# Editing a minibinder against a Pseudomonadota kinase

The target is a kinase from Pseudomonadota.

Target sequence: MSARIFNPDAYLQTPQGRIYTSERNAQAWEQLYRDLAAALKHADPARSRLYLVMGLQGGGKTHWIAQQEARSDSNVLFLDAALPARRHRQRAIGLAREHGIPVIGVWVQVTLELALSRNARRTGDELVPEAAIRSVFSMLEPPCTEEGFTDLMMMDATAAQADAAARTAQP

Starting binder sequence: SEKEFRFSGGDPELDQFFNALADYYREAKAEGLSHDEAVEEALSENADGLLSFFIDAKLSAKAFNEFQEFLEELEKALS

A model of the two together, with the target as the first chain:
Amino acid sequence: MSARIFNPDAYLQTPQGRIYTSERNAQAWEQLYRDLAAALKHADPARSRLYLVMGLQGGGKTHWIAQQEARSDSNVLFLDAALPARRHRQRAIGLAREHGIPVIGVWVQVTLELALSRNARRTGDELVPEAAIRSVFSMLEPPCTEEGFTDLMMMDATAAQADAAARTAQP
Amino acid sequence: SEKEFRFSGGDPELDQFFNALADYYREAKAEGLSHDEAVEEALSENADGLLSFFIDAKLSAKAFNEFQEFLEELEKALS
Repeated sequence: MSARIFNPDAYLQTPQGRIYTSERNAQAWEQLYRDLAAALKHADPARSRLYLVMGLQGGGKTHWIAQQEARSDSNVLFLDAALPARRHRQRAIGLAREHGIPVIGVWVQVTLELALSRNARRTGDELVPEAAIRSVFSMLEPPCTEEGFTDLMMMDATAAQADAAARTAQP
Repeated sequence: SEKEFRFSGGDPELDQFFNALADYYREAKAEGLSHDEAVEEALSENADGLLSFFIDAKLSAKAFNEFQEFLEELEKALS
């Protein structure tokens, strides 16, 4: 089995671009879960694994996945989505568990320090109160093994973005 | 109706995002959550998007404050 990438944004495409609504997002996820379940059903538990690649959109996740796909010695599946809290991850982890497929968490995120630093450079009406930024960060729940992950990888989005930029800067 | 209460801050992409958050807020209120609980639910379900808009400099203090005020008006309409 070859590598397969599942991304809810692919289900939101229209001829006019991505169109996001809560209803369309729910439908996108239901279709994604149907496709993921089918792929897990056909996966070899002894050779396959599922990577939940979580965190910041545009943080280099897609590029990192492409690198892993090119290097794959085994059948791998990728779920590429934000999944900011534990409740968002449980269905994918549960599906993989039902088929005996190990799940590896990959968390790609910017630091609170970077977000506060970028905000501090803003002026006037553009300056966001630090309490609001801290509140958004408090809502993010980094993955932990108690969720059912076999292994966890924590990635700084800045480092992942630098890898992607270095490759595009060569053209 | 409640659907006629739509946020419009002038940025179509951010407006689309904020109106999706408003739908989360409406659902939470319908389930009996307080205003503060429903706001927290809407924000936590979409924390990645909030951060993304912030990093891309599309989410300003003005825009965020306008949305918070909109949710207060929406609460009055739902009461």

All structures and binding outcomes here are computed predictions, not measurements.

## A47K

What happens when Ala47, in the binder's second helix, becomes lysine?

Prediction: The mutant ranks far lower than the starting design, which remains the template for further edits. Ala47 lightly brushes the target's Val136, Met139 and Leu140, whereas with lysine the binder cannot be placed reliably. A long, charged side chain probably fits poorly against this hydrophobic patch.

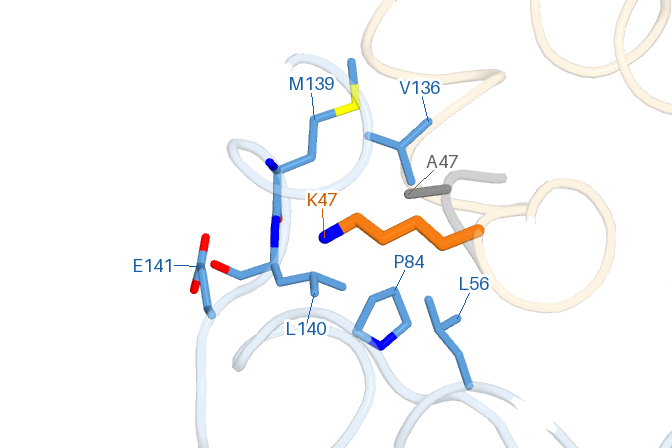
A47K near target Val136, Met139 and Leu140, with the old side chain in gray, the new one in orange and target residues in blue. Here and below, any dashes link polar atoms that lie close in one sampled model; some don't hold up in repeat predictions, and the text doesn't count them.

## E40L and L59M

How does the binder fare with leucine at position 40 in helix 2 and methionine at position 59 in the following loop?

Prediction: Predicted binding is greatly improved, and this mutant becomes the template. Glu40 has no stable target contact, while Leu40 grazes the target's Ser135, Ser138 and Met139. Met59 loses the backbone hydrogen bond that Leu59 makes to target Arg122. Elsewhere, binder Gln16 gains contacts with target Ile19 and Thr21, and binder Glu41 forms a salt bridge with target Arg87. A nonpolar neighbor may suit Met139 better than an acid does, but neither edit can be credited alone.

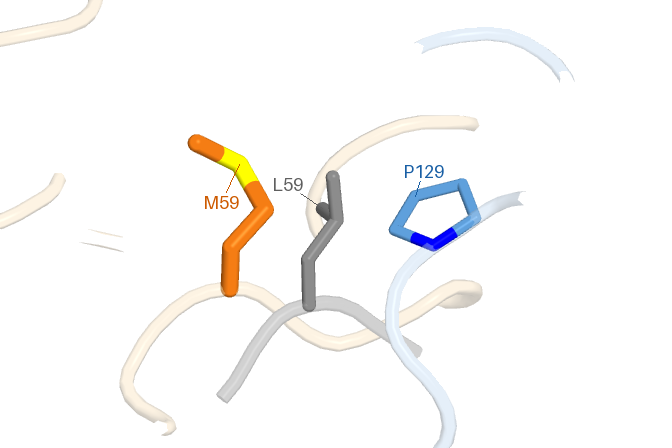
L59M beside target Pro129.

## I55D

What does aspartate do in place of the binder's Ile55, late in helix 2?

Prediction: The mutant ranks higher, so I55D is carried forward. Ile55 has no lasting partner in the template, and Asp55 only just reaches Gly58 in a target loop. So faint a contact does not explain the gain.

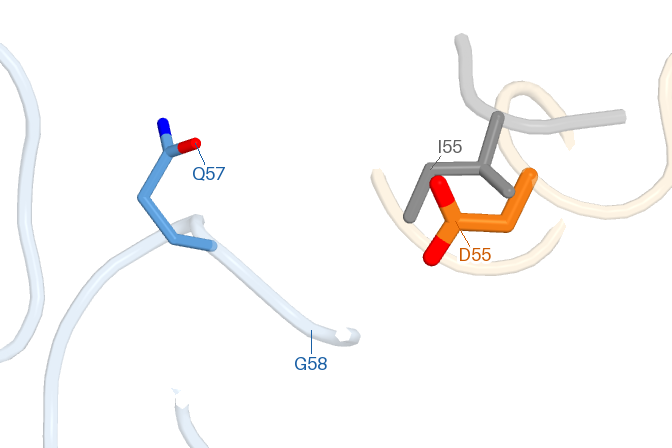
I55D near target Gln57 and Gly58.

## F17L and G49K

Suppose the binder's Phe17 in helix 1 becomes leucine and its Gly49 in helix 2 becomes lysine?

Prediction: Modeled binding is sharply reduced, and the template stays. Phe17 rests against target Tyr20, which Leu17 hardly reaches. Lys49 meets that tyrosine and forms a salt bridge with target Asp9, but the binder shifts and its Glu13 loses a salt bridge to target Arg18. Either the missing ring or the added bulk could disturb the fit around Tyr20.

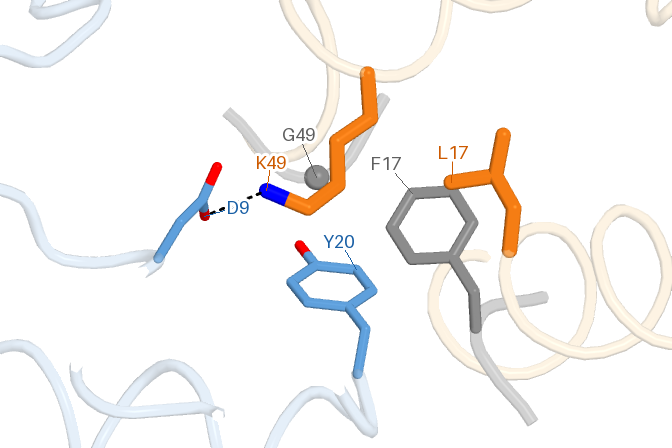
G49K and F17L with target Asp9 and Tyr20.

## A47N

How does asparagine compare with alanine at binder position 47?

Prediction: It ranks far lower. In this template Ala47 sits against target Pro84, while Asn47 leaves the binder without a dependable placement. Since lysine does the same, the site seems to need a small, nonpolar residue.

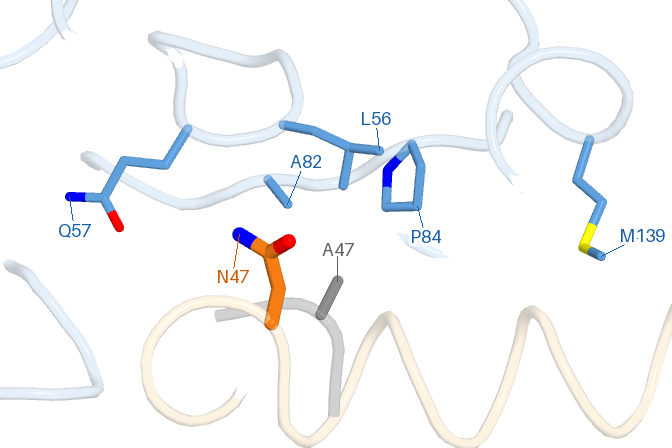
A47N among target Leu56, Ala82, Pro84 and Met139.

## F17K and Y24Q

What follows when two aromatic residues of binder helix 1, Phe17 and Tyr24, become lysine and glutamine?

Prediction: Expected binding is much reduced. Lys17 still lies against target Tyr20. Tyr24, however, contacts target Ser22 and hydrogen-bonds to target Asn25, and Gln24 keeps only a slight touch on Ser22. The binder shifts, gaining contacts with target Met139 and Pro84 but losing its Glu13 salt bridge. The rings may hold helix 1 in position, though their effects are not separated here.

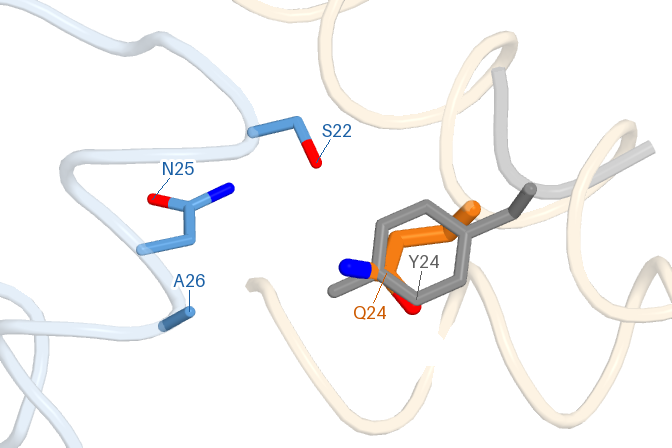
Y24Q facing target Ser22, Asn25 and Ala26.

## F53E

What if the binder's Phe53, in helix 2, becomes glutamate?

Prediction: This mutant ranks far below the template. Phe53 lies against the target's Arg18 and Tyr20. Glu53 forms a salt bridge with Arg18 but gives up the tyrosine, and binder Asp56 loses its own bridge to Arg18. The edit appears to swap one ion pair for another at the cost of aromatic packing.

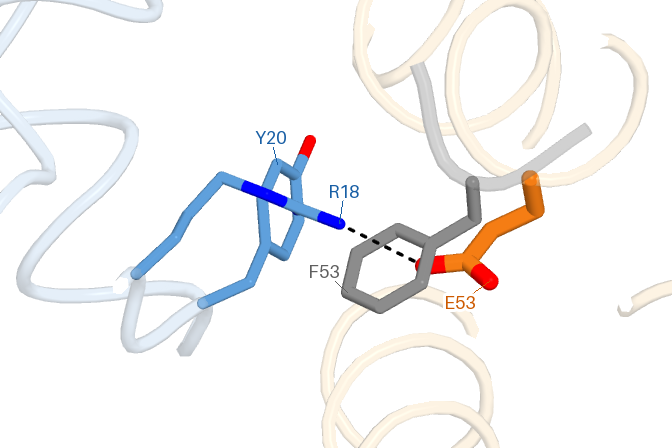
F53E with target Arg18 and Tyr20.

## F53R

And if the same Phe53 becomes arginine?

Prediction: Again, predicted binding is greatly reduced. The ring's packing is lost, and Arg53 brings a positive charge close to target Arg18. Repulsion may contribute, but because both charges fare badly, loss of the ring is the likelier shared cause.

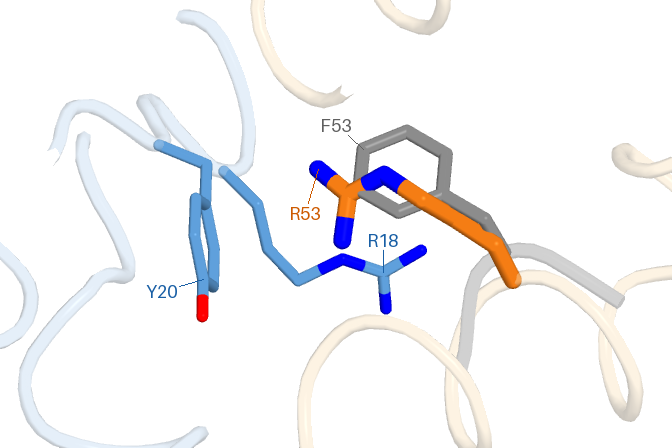
F53R beside target Arg18 and Tyr20.

## A20V and L43R

What comes of pairing valine at binder position 20 in helix 1 with arginine at position 43 in helix 2?

Prediction: The pair ranks much lower. Like alanine, Val20 contacts the target's Tyr20, Thr21 and Ser22, but nearby binder residues Gln16 and Tyr24 lose packing. Arg43 replaces leucine's light contact with target Ser135 and Met139 with a hydrogen bond to Ser135. Valine may crowd helix 1, or arginine may suit the area near Met139 poorly.

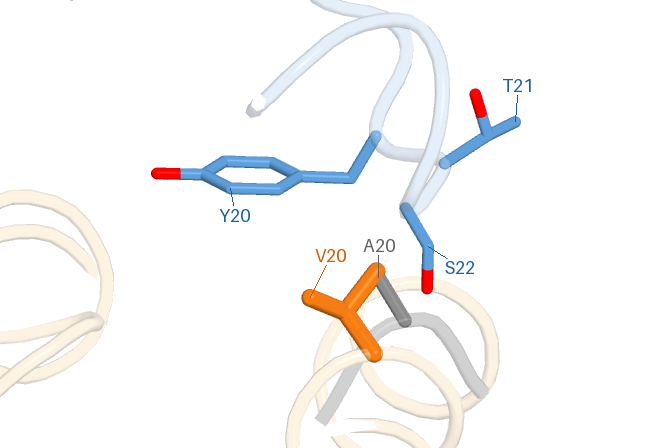
A20V against target Tyr20, Thr21 and Ser22.

## F54L

How does the binder respond to leucine in place of Phe54 in helix 2?

Prediction: Computed binding is improved, and F54L joins the template. Phe54 has no consistent contact in the preceding template. Leu54 nestles against the target's Pro129, Ala132 and Ile133, and its backbone hydrogen-bonds to target Asn119. Binder Asp55 and Ala61 gain backbone hydrogen bonds to target Arg122 and Leu127, respectively, although binder Asp56 and Asn65 lose contacts. The smaller, branched side chain seems to fit this nonpolar patch better.

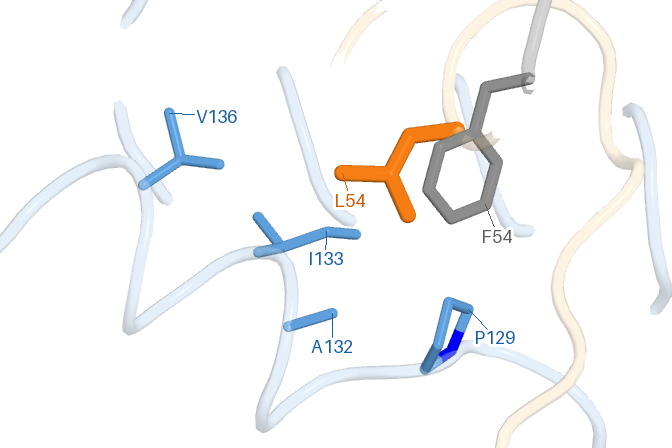
F54L among target Pro129, Ala132, Ile133 and Val136.

## Y24D

What is the effect of turning binder Tyr24 into aspartate?

Prediction: The mutant ranks lower. Asp24 hydrogen-bonds to target Ser22 but lacks tyrosine's packing there and its bond to target Asn25. Binder Asp23 also loses its hold on Ser22, so the short acid may merely take its neighbor's partner.

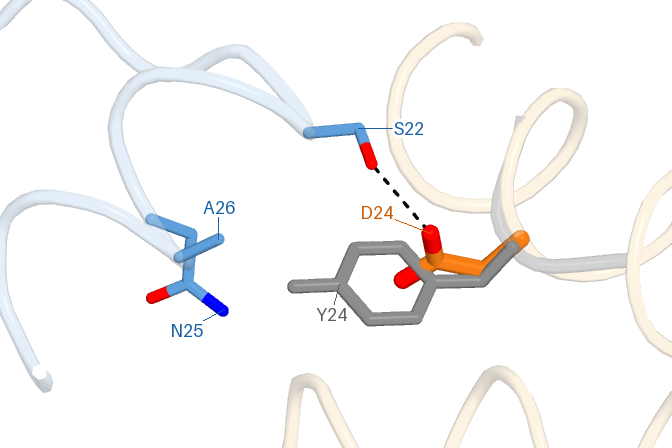
Y24D near target Ser22, Asn25 and Ala26.

## G49R and F64W

Where does a binder rank with arginine for Gly49 and tryptophan for Phe64 in helix 3?

Prediction: It ranks far lower. Gly49 only skims target Tyr20, whereas Arg49 presses against both that residue and the like-charged target Arg18, and binder Glu13 loses its salt bridge. Trp64 keeps phenylalanine's contacts with target Ala131 and Ala132 and adds Pro129. Both mutants with a long, positive residue at 49 lose the Glu13 bridge, which casts suspicion on that position, but neither isolates it.

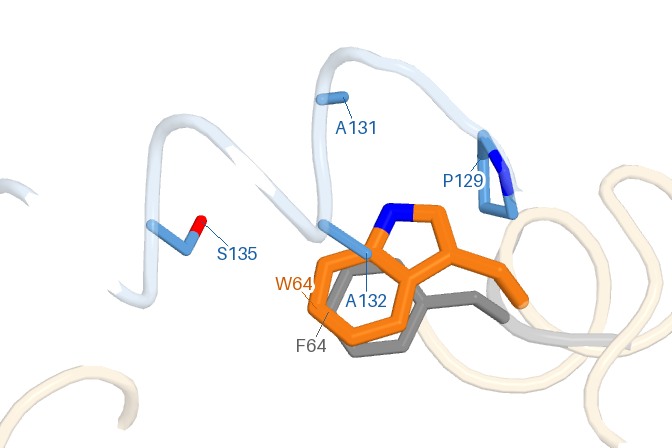
F64W with target Pro129, Ala131 and Ala132.

## A61I

What happens with isoleucine in place of Ala61 in binder helix 3?

Prediction: Predicted binding is essentially unchanged, and Ala61 stays. Ile61 trades a backbone hydrogen bond with target Leu127 for packing against Leu127 and Pro129. Binder Leu54 leaves target Pro129 and Ile133 for Val128 and Arg122. The gains and losses plausibly cancel.

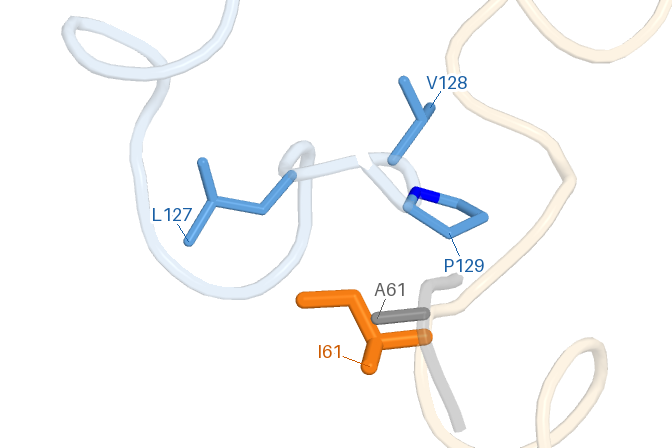
A61I along target Leu127, Val128 and Pro129.

## Y24H

How does histidine fare at binder position 24?

Prediction: Modeled binding is strongly reduced. His24 scarcely meets target Ser22 and lacks the bond to target Asn25, while binder Gln16 loses its contacts with target Ile19 and Tyr20. A ring alone is apparently insufficient: histidine, aspartate and glutamine may all lack tyrosine's reach.

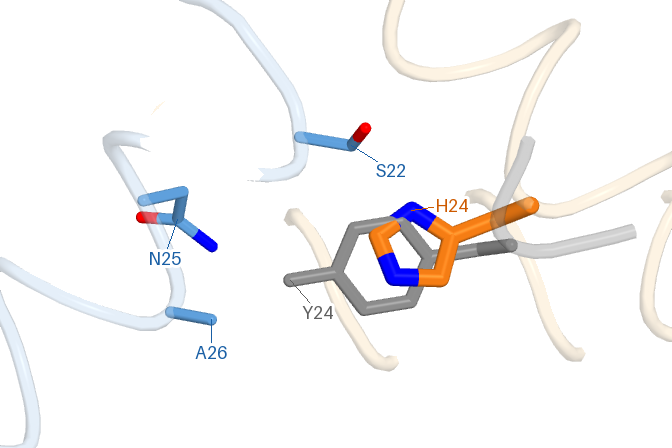
Y24H facing target Ser22, Asn25 and Ala26.

## L50Y

What does tyrosine do in place of Leu50 in binder helix 2?

Prediction: The mutant ranks about level with the template, which keeps Leu50. Both residues contact target Val136, and Tyr50 adds hydrogen bonds to target Ser135 and the backbone of Ala132. Binder Leu54, however, loses its packing against target Pro129 and Ile133, which may offset the new bonds.

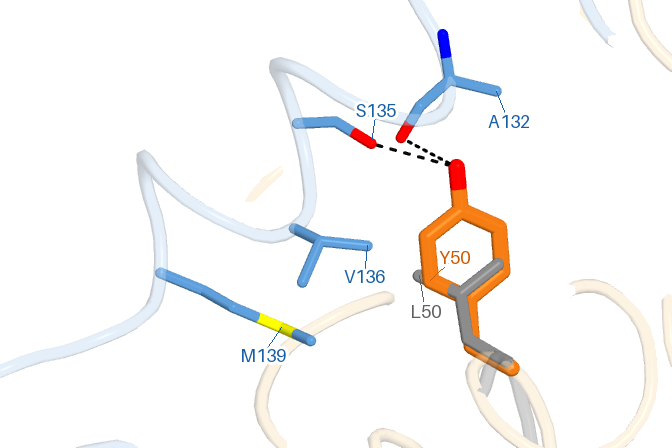
L50Y near target Ala132, Ser135 and Val136.

## What does this target want from a binder?

The best design carries E40L, F54L, I55D and L59M, ranks far higher than the start, and has a confidently predicted interface.

Final binder sequence: SEKEFRFSGGDPELDQFFNALADYYREAKAEGLSHDEAVLEALSENADGLLSFLDDAKMSAKAFNEFQEFLEELEKALS

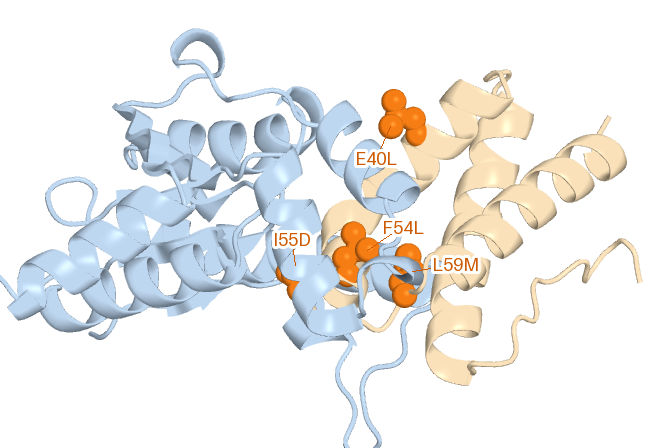
The final complex, with the target in pale blue, the binder in pale orange and side chains that differ from the start as orange spheres.

In binder helix 1, the predictions favor tyrosine at 24, reaching target Ser22 and Asn25. Paired edits also suggest keeping aromatic Phe17 and small Ala20 against target Tyr20. In helix 2, they favor small Ala47, leucine over phenylalanine at 54, phenylalanine over either charge at 53, and aspartate over isoleucine at 55. Leu40 and Met59 are supported only as a pair, while positions 50 and 61 tolerate the larger residues tried without benefit.

Unedited polar residues also carry the modeled interface. Binder Glu13 pairs with target Arg18, and binder Glu41 and Glu45 with target Arg87. Binder Gln16 and Asn46 hydrogen-bond to target Tyr20, and binder Asp48 to target Ala82.

The predictions disfavor larger polar residues at binder position 47, shorter ones at 24 and, less certainly, long positive ones at 49. They tend to favor preserving close packing over adding a salt bridge or hydrogen bond that displaces existing contacts.